Q: The target is a bacterial serine/threonine dehydratase.

Target sequence: MVTHSSGNHGQALAYAARAAGAPCTVVIPEGAPAIKIDQVRALGATVVIVPPAERLTEARRIAEAAGLTLIPPFDDRSIIAGQGTVGLEIVEQAPDVDVVLVPVGGGGLASGTAAAVKALAPHVAVIGVEPEYAADARDSLAAGEVVVWDLADTYRTSADGLRTNLSELTLAHLGRYLDGIVTVTEDEIRAANARLVRDARLVVEPSGAVTTAARMFRAGELPGGRTVAVVSGGNIDPALLATLATL

Starting nanobody, numbered sequentially along its chain: QVQLQESGGGLVQAGDSLRLSCTTSGSISRIKTMGWFRQAPGEEREFGASIYKDDSIFYADSVKGRFTISRDNAKNTVYLQMNSLKAEDTAVYYCAAANFAILRREEFYSYWGQGTQVTVSS

Folding the sequences together gives this model.
Amino acid sequence: MVTHSSGNHGQALAYAARAAGAPCTVVIPEGAPAIKIDQVRALGATVVIVPPAERLTEARRIAEAAGLTLIPPFDDRSIIAGQGTVGLEIVEQAPDVDVVLVPVGGGGLASGTAAAVKALAPHVAVIGVEPEYAADARDSLAAGEVVVWDLADTYRTSADGLRTNLSELTLAHLGRYLDGIVTVTEDEIRAANARLVRDARLVVEPSGAVTTAARMFRAGELPGGRTVAVVSGGNIDPALLATLATL
Amino acid sequence: QVQLQESGGGLVQAGDSLRLSCTTSGSISRIKTMGWFRQAPGEEREFGASIYKDDSIFYADSVKGRFTISRDNAKNTVYLQMNSLKAEDTAVYYCAAANFAILRREEFYSYWGQGTQVTVSS
């Protein structure tokens, strides 16, 4: 199996491949957090580090050369359907929810969650959240086509799991099911991340803090009512975690 | 309370242009999104365009490239410039507002104008 991801998808695939006794290669962009790379290697996967622009091309080359299956993190209907279980669980566990906040990177989690919530509780607003330096989904929804931001801009966000642009498939899903989209600043992400670690005792990476940041700092841009903020991702750099815990 | 008033509708020929205006008054400081919707005879009301307070703009596919939404904050007015009008653009056009950043679902727009008729003869 081959994938291109610097984050949680790569770990999940490496874990599944190890459990099945299958080879796994994870193509990771330069600049990915060392903790994420180390975790993928510890699961027995081969890591290939490439320039960010070469991720998909190199993943395809490796898959073809080795006769392996390429498993993308967000550009597949099966992956989007699997992400929809988050939306099902939200409606089941919080049937009185008014607003769901969901992080948007490549759009798979947001697409699956929005589709499921619309199907089960159509009155609930599903709002996407992006970091200010990786707000490509907002631009893509506005343009009606996939917009790709310069990597010089997207690497300014600490929310590395949200740097990825949409696909045609995830754009189509979000255009149909997402009700709104807002951005948060790097300072807001950091403050929310510290709040989650310090006050909620949740080990959360910056990508997982964007929805809490929106709730804390963007309330004037969000619908009122009972809010579920999807907190996604726990692969935080231990040095950053120690810093956040002392704020 | 927020009040919305549309103006600028009328009868035009296919290929012509019109500019609709929507003036807001009342407790407008909470408005985060202004939008234009339309309802053709016998059809459901459909999304046309929206503009966020931060000037992010969203269009329905049916009007993209032909319609332009814009805002003049000094006049509390949102415009819809409609170019290259077609017979299928015949509808009542509604201005709407929401207290949060919403894309297109009419259910989340809290304030509505009375509508202005646009008729495009072929």

All structures and outcomes here are model predictions, not experimental results.

Suppose someone swaps in F58V+L103T. Is that an upgrade for binding?

A: No, a large predicted downgrade. In the starting design, our template, CDR2's F58 rests on target L141 and A142, while CDR3's L103 lies against target D179 and G180 and forms a backbone hydrogen bond with D179. The mutant has no reliable docked position. Both replacements are smaller and probably cover less surface.

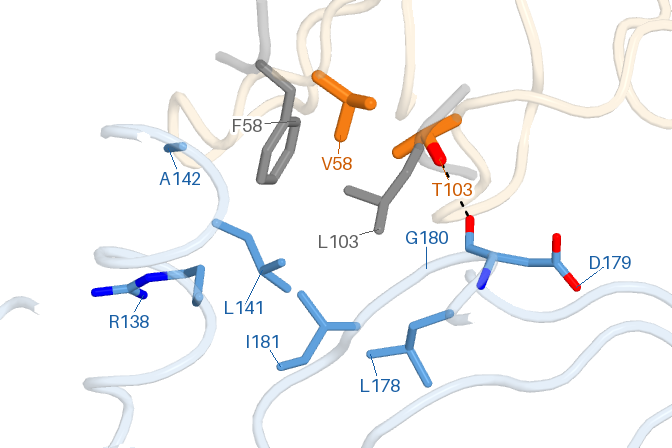
F58V+L103T near target L141, A142, D179 and G180, with old side chains gray, new ones orange and target residues blue. Only one of the repeated predictions is pictured each time, with dashes for its possible hydrogen bonds; some don't hold up in repeat predictions, and the text doesn't count them.

Q: Which way does F58Q+R104V shift affinity?

A: Downward; predicted affinity falls sharply. The template's R104, in CDR3, hydrogen-bonds to the backbone of target G175, which a valine side chain cannot do. Glutamine also removes the ring lying on target L141. No convincing complex forms, and either loss could be responsible.

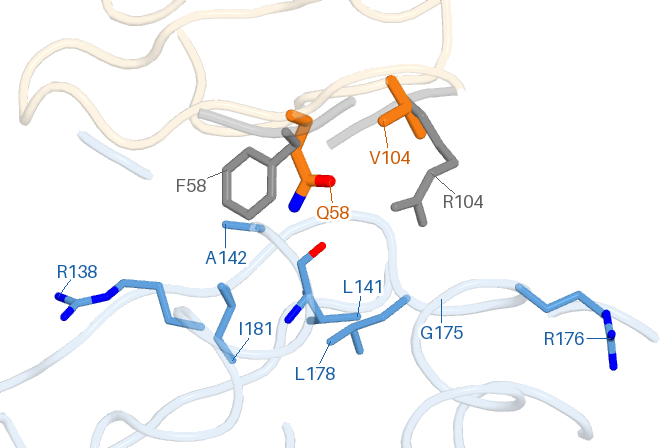
F58Q+R104V near target L141, A142 and G175.

Q: Would replacing the template with S56F+E107R improve our hit?

A: Yes, a large predicted improvement, and this becomes the template. In CDR2, S56 only grazes target R138, whereas F56 settles against R138, A142 and I181. In CDR3, E107 has no lasting contact, but R107 leans on target H123. Binder Y52 and K53 also gain a hydrogen bond and a salt bridge, respectively, with target E221, though F58 leaves A142. Covering more surface at both sites plausibly helps.

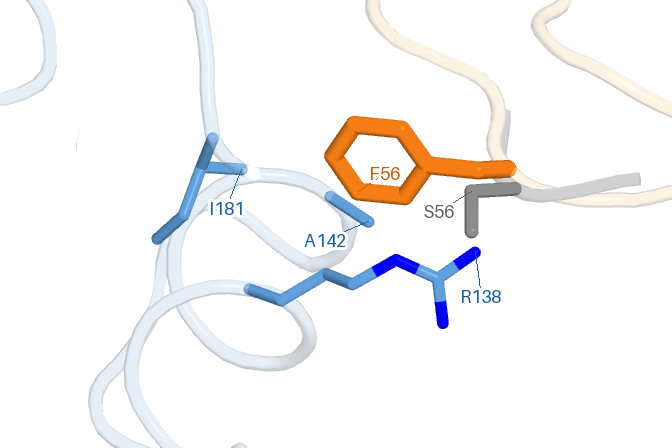
S56F near target R138, A142 and I181.

Q: Suppose we try F56E+F58G. Is that an upgrade?

A: No, a major downgrade in predicted binding, with no dependable pose. The pair strips both CDR2 phenylalanines from the patch around target L141, A142 and I181. Glutamate could in principle pair with target R138, but it is a poor cover for nonpolar surface, and glycine offers no side chain.

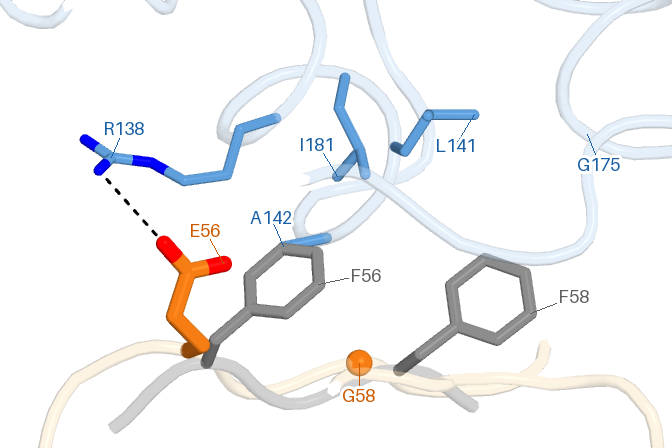
F56E+F58G near target R138, L141, A142 and I181.

Q: In which direction does N99Q+R105A move affinity?

A: Downward; affinity is expected to drop. CDR3's R105 forms a salt bridge with target D179 and a hydrogen bond to the P122 backbone, while alanine merely brushes D179. Position 99 hardly reaches target G220 either way, so losing the arginine is the likelier cause.

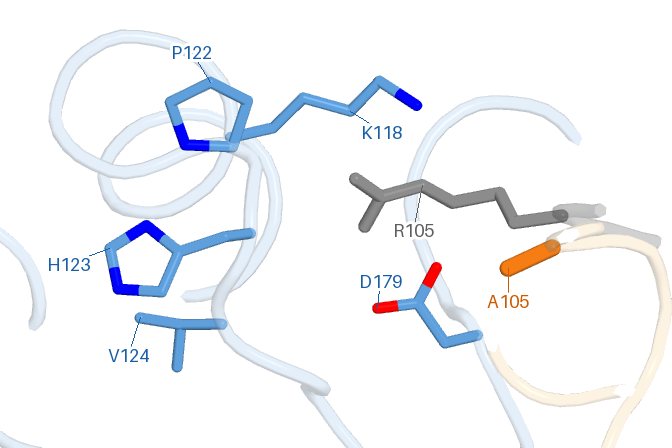
R105A near target P122 and D179.

Q: Would Y52Q+R107K improve on the template?

A: No, it is a lateral change in the predictions, so the template stays. K107 keeps the contact with target H123 and adds a hydrogen bond to its backbone. Position 52 switches its hydrogen bond from target E221 to R138, and binder D54 gains a salt bridge to R138. Meanwhile, binder K53 and F56 lose target E221 and I181, respectively. The gains and losses may cancel.

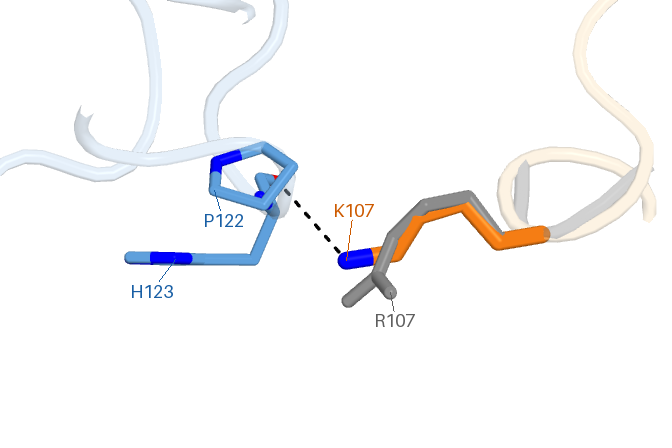
R107K near target P122 and H123.

Q: Suppose someone introduces Y52D+F108Y. Does binding get an upgrade?

A: No, a steep predicted downgrade. D52 trades the hydrogen bond to target E221 for a salt bridge with R138. In CDR3, F108 sits on target A125 and D179; tyrosine keeps A125 and hydrogen-bonds to the H123 and A125 backbones, but leaves D179. Binder F56 and R104 also lose their packing on target I181 and R176. The new polar bonds apparently fail to repay the lost packing.

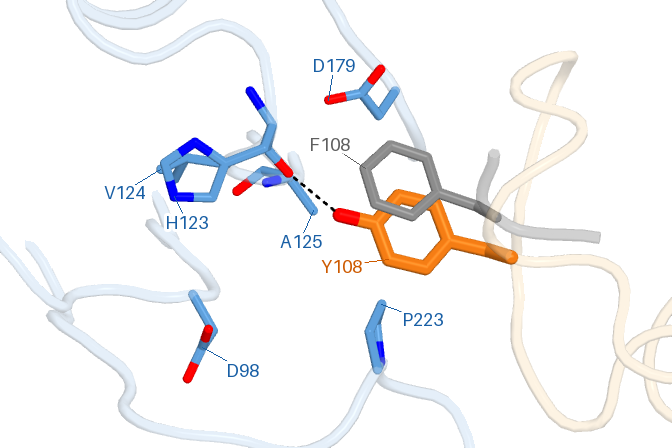
F108Y near target H123, A125 and D179.

Q: What direction do you predict for affinity with D55S+R105E?

A: Steeply downward, with no credible modelled pose. CDR2's D55 only skims target R138, but R105 pairs with target D179. Glutamate would put one negative charge beside another, making repulsion the likely explanation.

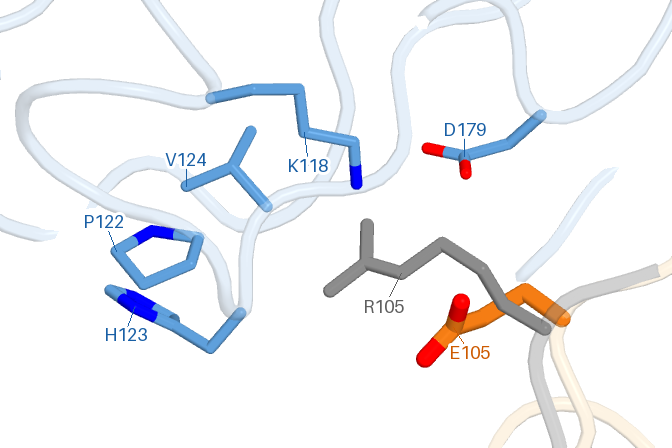
R105E near target P122 and D179.

Q: Would switching to K53E+L103V improve the hit?

A: No, a severe predicted setback, and the nanobody finds no settled position. K53E reverses the charge that pairs with target E221. Valine could still make the backbone bond to target D179, but is shorter than leucine and may fit less well against D179 and G180. The two effects cannot be separated.

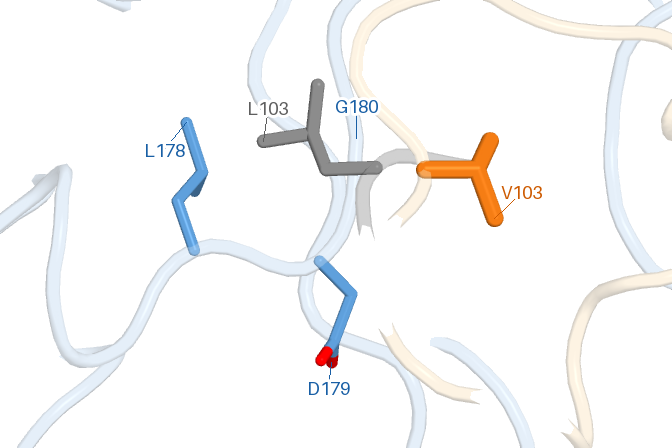
L103V near target D179 and G180.

Q: Suppose we make I57N+R105Y. Is that an upgrade?

A: No, a large downgrade in modelled binding. CDR2's position 57 scarcely touches target A142 before or after. Y105 lies against target D179 and hydrogen-bonds to the R176 backbone, but arginine's salt bridge and its bond to P122 are gone. Binder R107 leaves target H123, and binder K53 and R107 end up near the like charges of target R218 and K118. As with alanine and glutamate, position 105 seems to miss its positive charge.

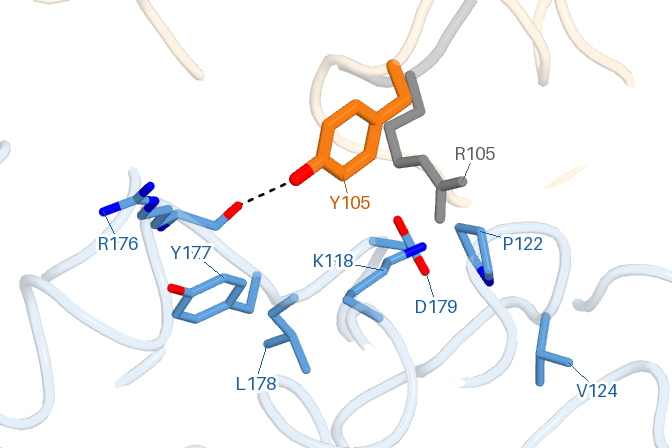
R105Y near target P122, R176 and D179.

Q: Where does F100Y+R104I send affinity?

A: Downward; predicted affinity plunges, and no trustworthy pose remains. CDR3's F100 rests on target E221, L222 and P223, where an added hydroxyl might not fit. In this template, R104 hydrogen-bonds to the backbones of target G175, R176 and L178, despite the nearby positive charge of K118. Isoleucine, like valine, cannot supply those bonds.

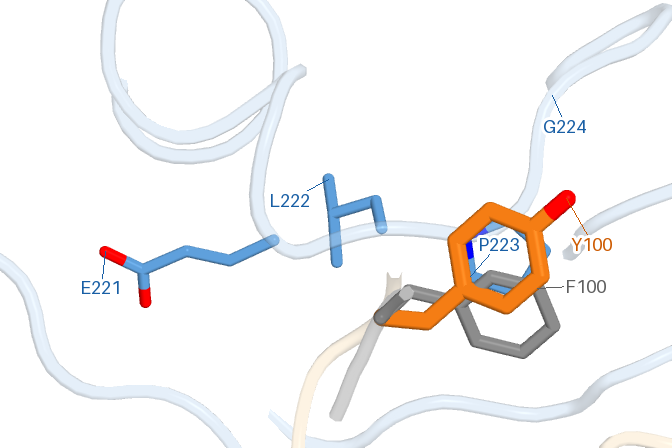
F100Y near target E221, L222 and P223.

Q: Would F56Y+R107A be an improvement over the template?

A: No, a predicted setback. Y56 keeps target R138 and I181, exchanges A142 for V182 and adds hydrogen bonds to T183. A107, however, loses arginine's hold on target H123. That loss may outweigh the new bonds, although the tyrosine could carry a cost of its own.

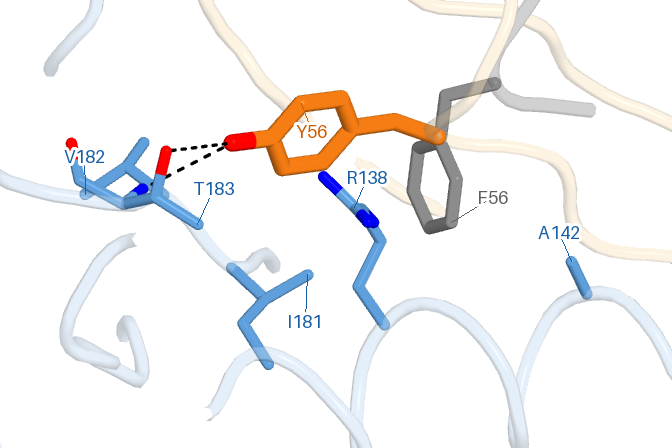
F56Y near target R138, I181, V182 and T183.

Q: Suppose R104I+F108Y go in together. Is that an upgrade?

A: No, a heavy predicted downgrade, without a well-defined complex. Isoleucine again removes the side chain that bonds to the backbone around target R176, and tyrosine adds a polar group to the ring on target A125 and D179. Each mutation has appeared in another much weaker design, but neither is tested alone.

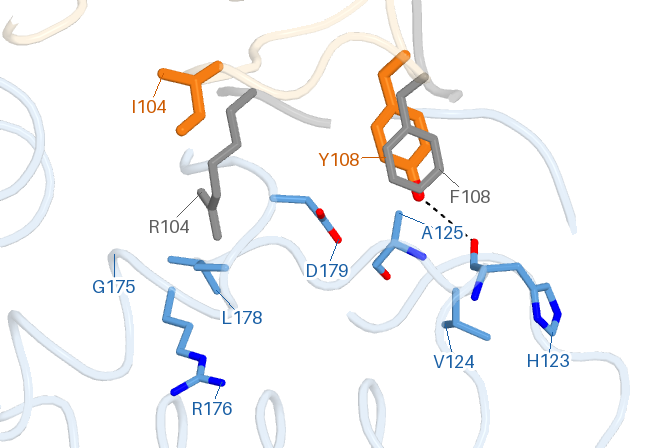
R104I+F108Y near target A125, G175, R176 and D179.

Q: Which way does affinity go with N99G+A101I?

A: Upward; affinity likely rises, and this is the new template. In CDR3, I101 keeps alanine's backbone hydrogen bond with target E221 and now reaches V182. Position 99 still only grazes target G220. Binder Y52 gains packing on target E221 as F100 loses it, and R105 now lies against target K118. The added nonpolar contact is a plausible cause, though glycine may also help the loop adjust.

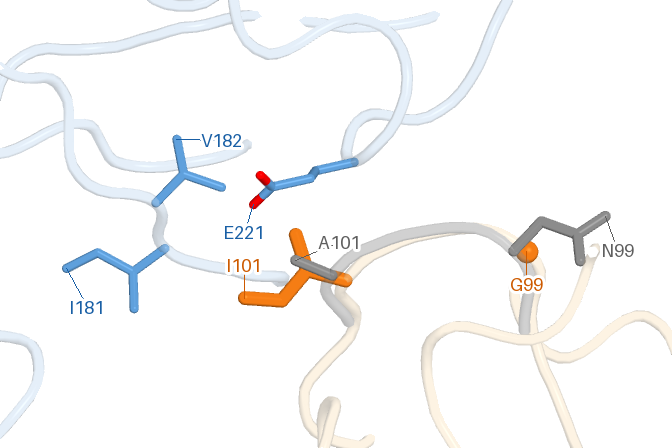
N99G+A101I near target V182 and E221.

Q: Would trading the template for Y52F+L103W improve our hit?

A: No, a big predicted setback. W103 keeps leucine's contacts and spreads onto target L141, L178 and I181. F52, lacking the hydroxyl, loses target E221 and just brushes R138. Binder K53 and D55 lose their salt bridges to target E221 and R138, though D54 gains one with R138, and F56 comes off I181. The bulky tryptophan may displace CDR2, or the missing hydroxyl may loosen it.

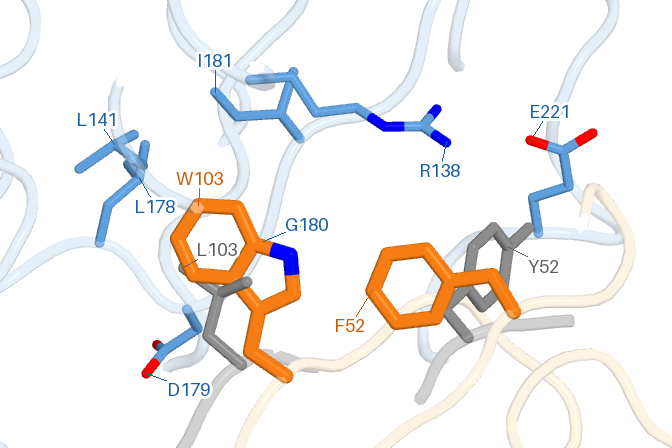
Y52F+L103W near target L141, D179, I181 and E221.

Q: Which design comes out best overall?

A: The one carrying S56F+N99G+A101I+E107R. It is predicted to bind far better than the start, with moderate confidence in the modelled interface.

Its sequence: QVQLQESGGGLVQAGDSLRLSCTTSGSISRIKTMGWFRQAPGEEREFGASIYKDDFIFYADSVKGRFTISRDNAKNTVYLQMNSLKAEDTAVYYCAAAGFIILRRERFYSYWGQGTQVTVSS

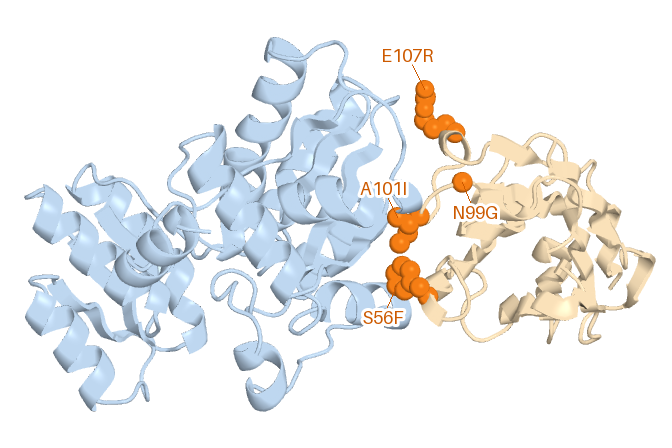
The whole final complex, with the target pale blue, the binder pale orange and side chains that differ from the start as orange spheres.

Q: What does this target want from a binder?

A: The predictions favor a CDR3 that forms backbone hydrogen bonds from positions 101 and 103 to target E221 and D179, with nonpolar side chains around them. F100 covers target L222 and P223, I101 reaches V182, and I102, L103 and F108 gather around D179. They also favor arginine at 104 for the backbone near target R176, arginine at 105 for D179, and a long, positive side chain at 107 beside H123.

In CDR2, they favor aromatic rings at 56 and 58 over target L141, A142 and I181. Y52 and K53 engage target E221, and D55 pairs with R138.

They disfavor acidic residues facing target D179 or E221, removing the CDR2 rings, replacing R104 or R105, and tyrosine at 108. Both smaller and bulkier residues at 103 appear only in much weaker designs, so extra contact is no guarantee of a gain. Because every design changes two positions, each single-residue preference remains an inference.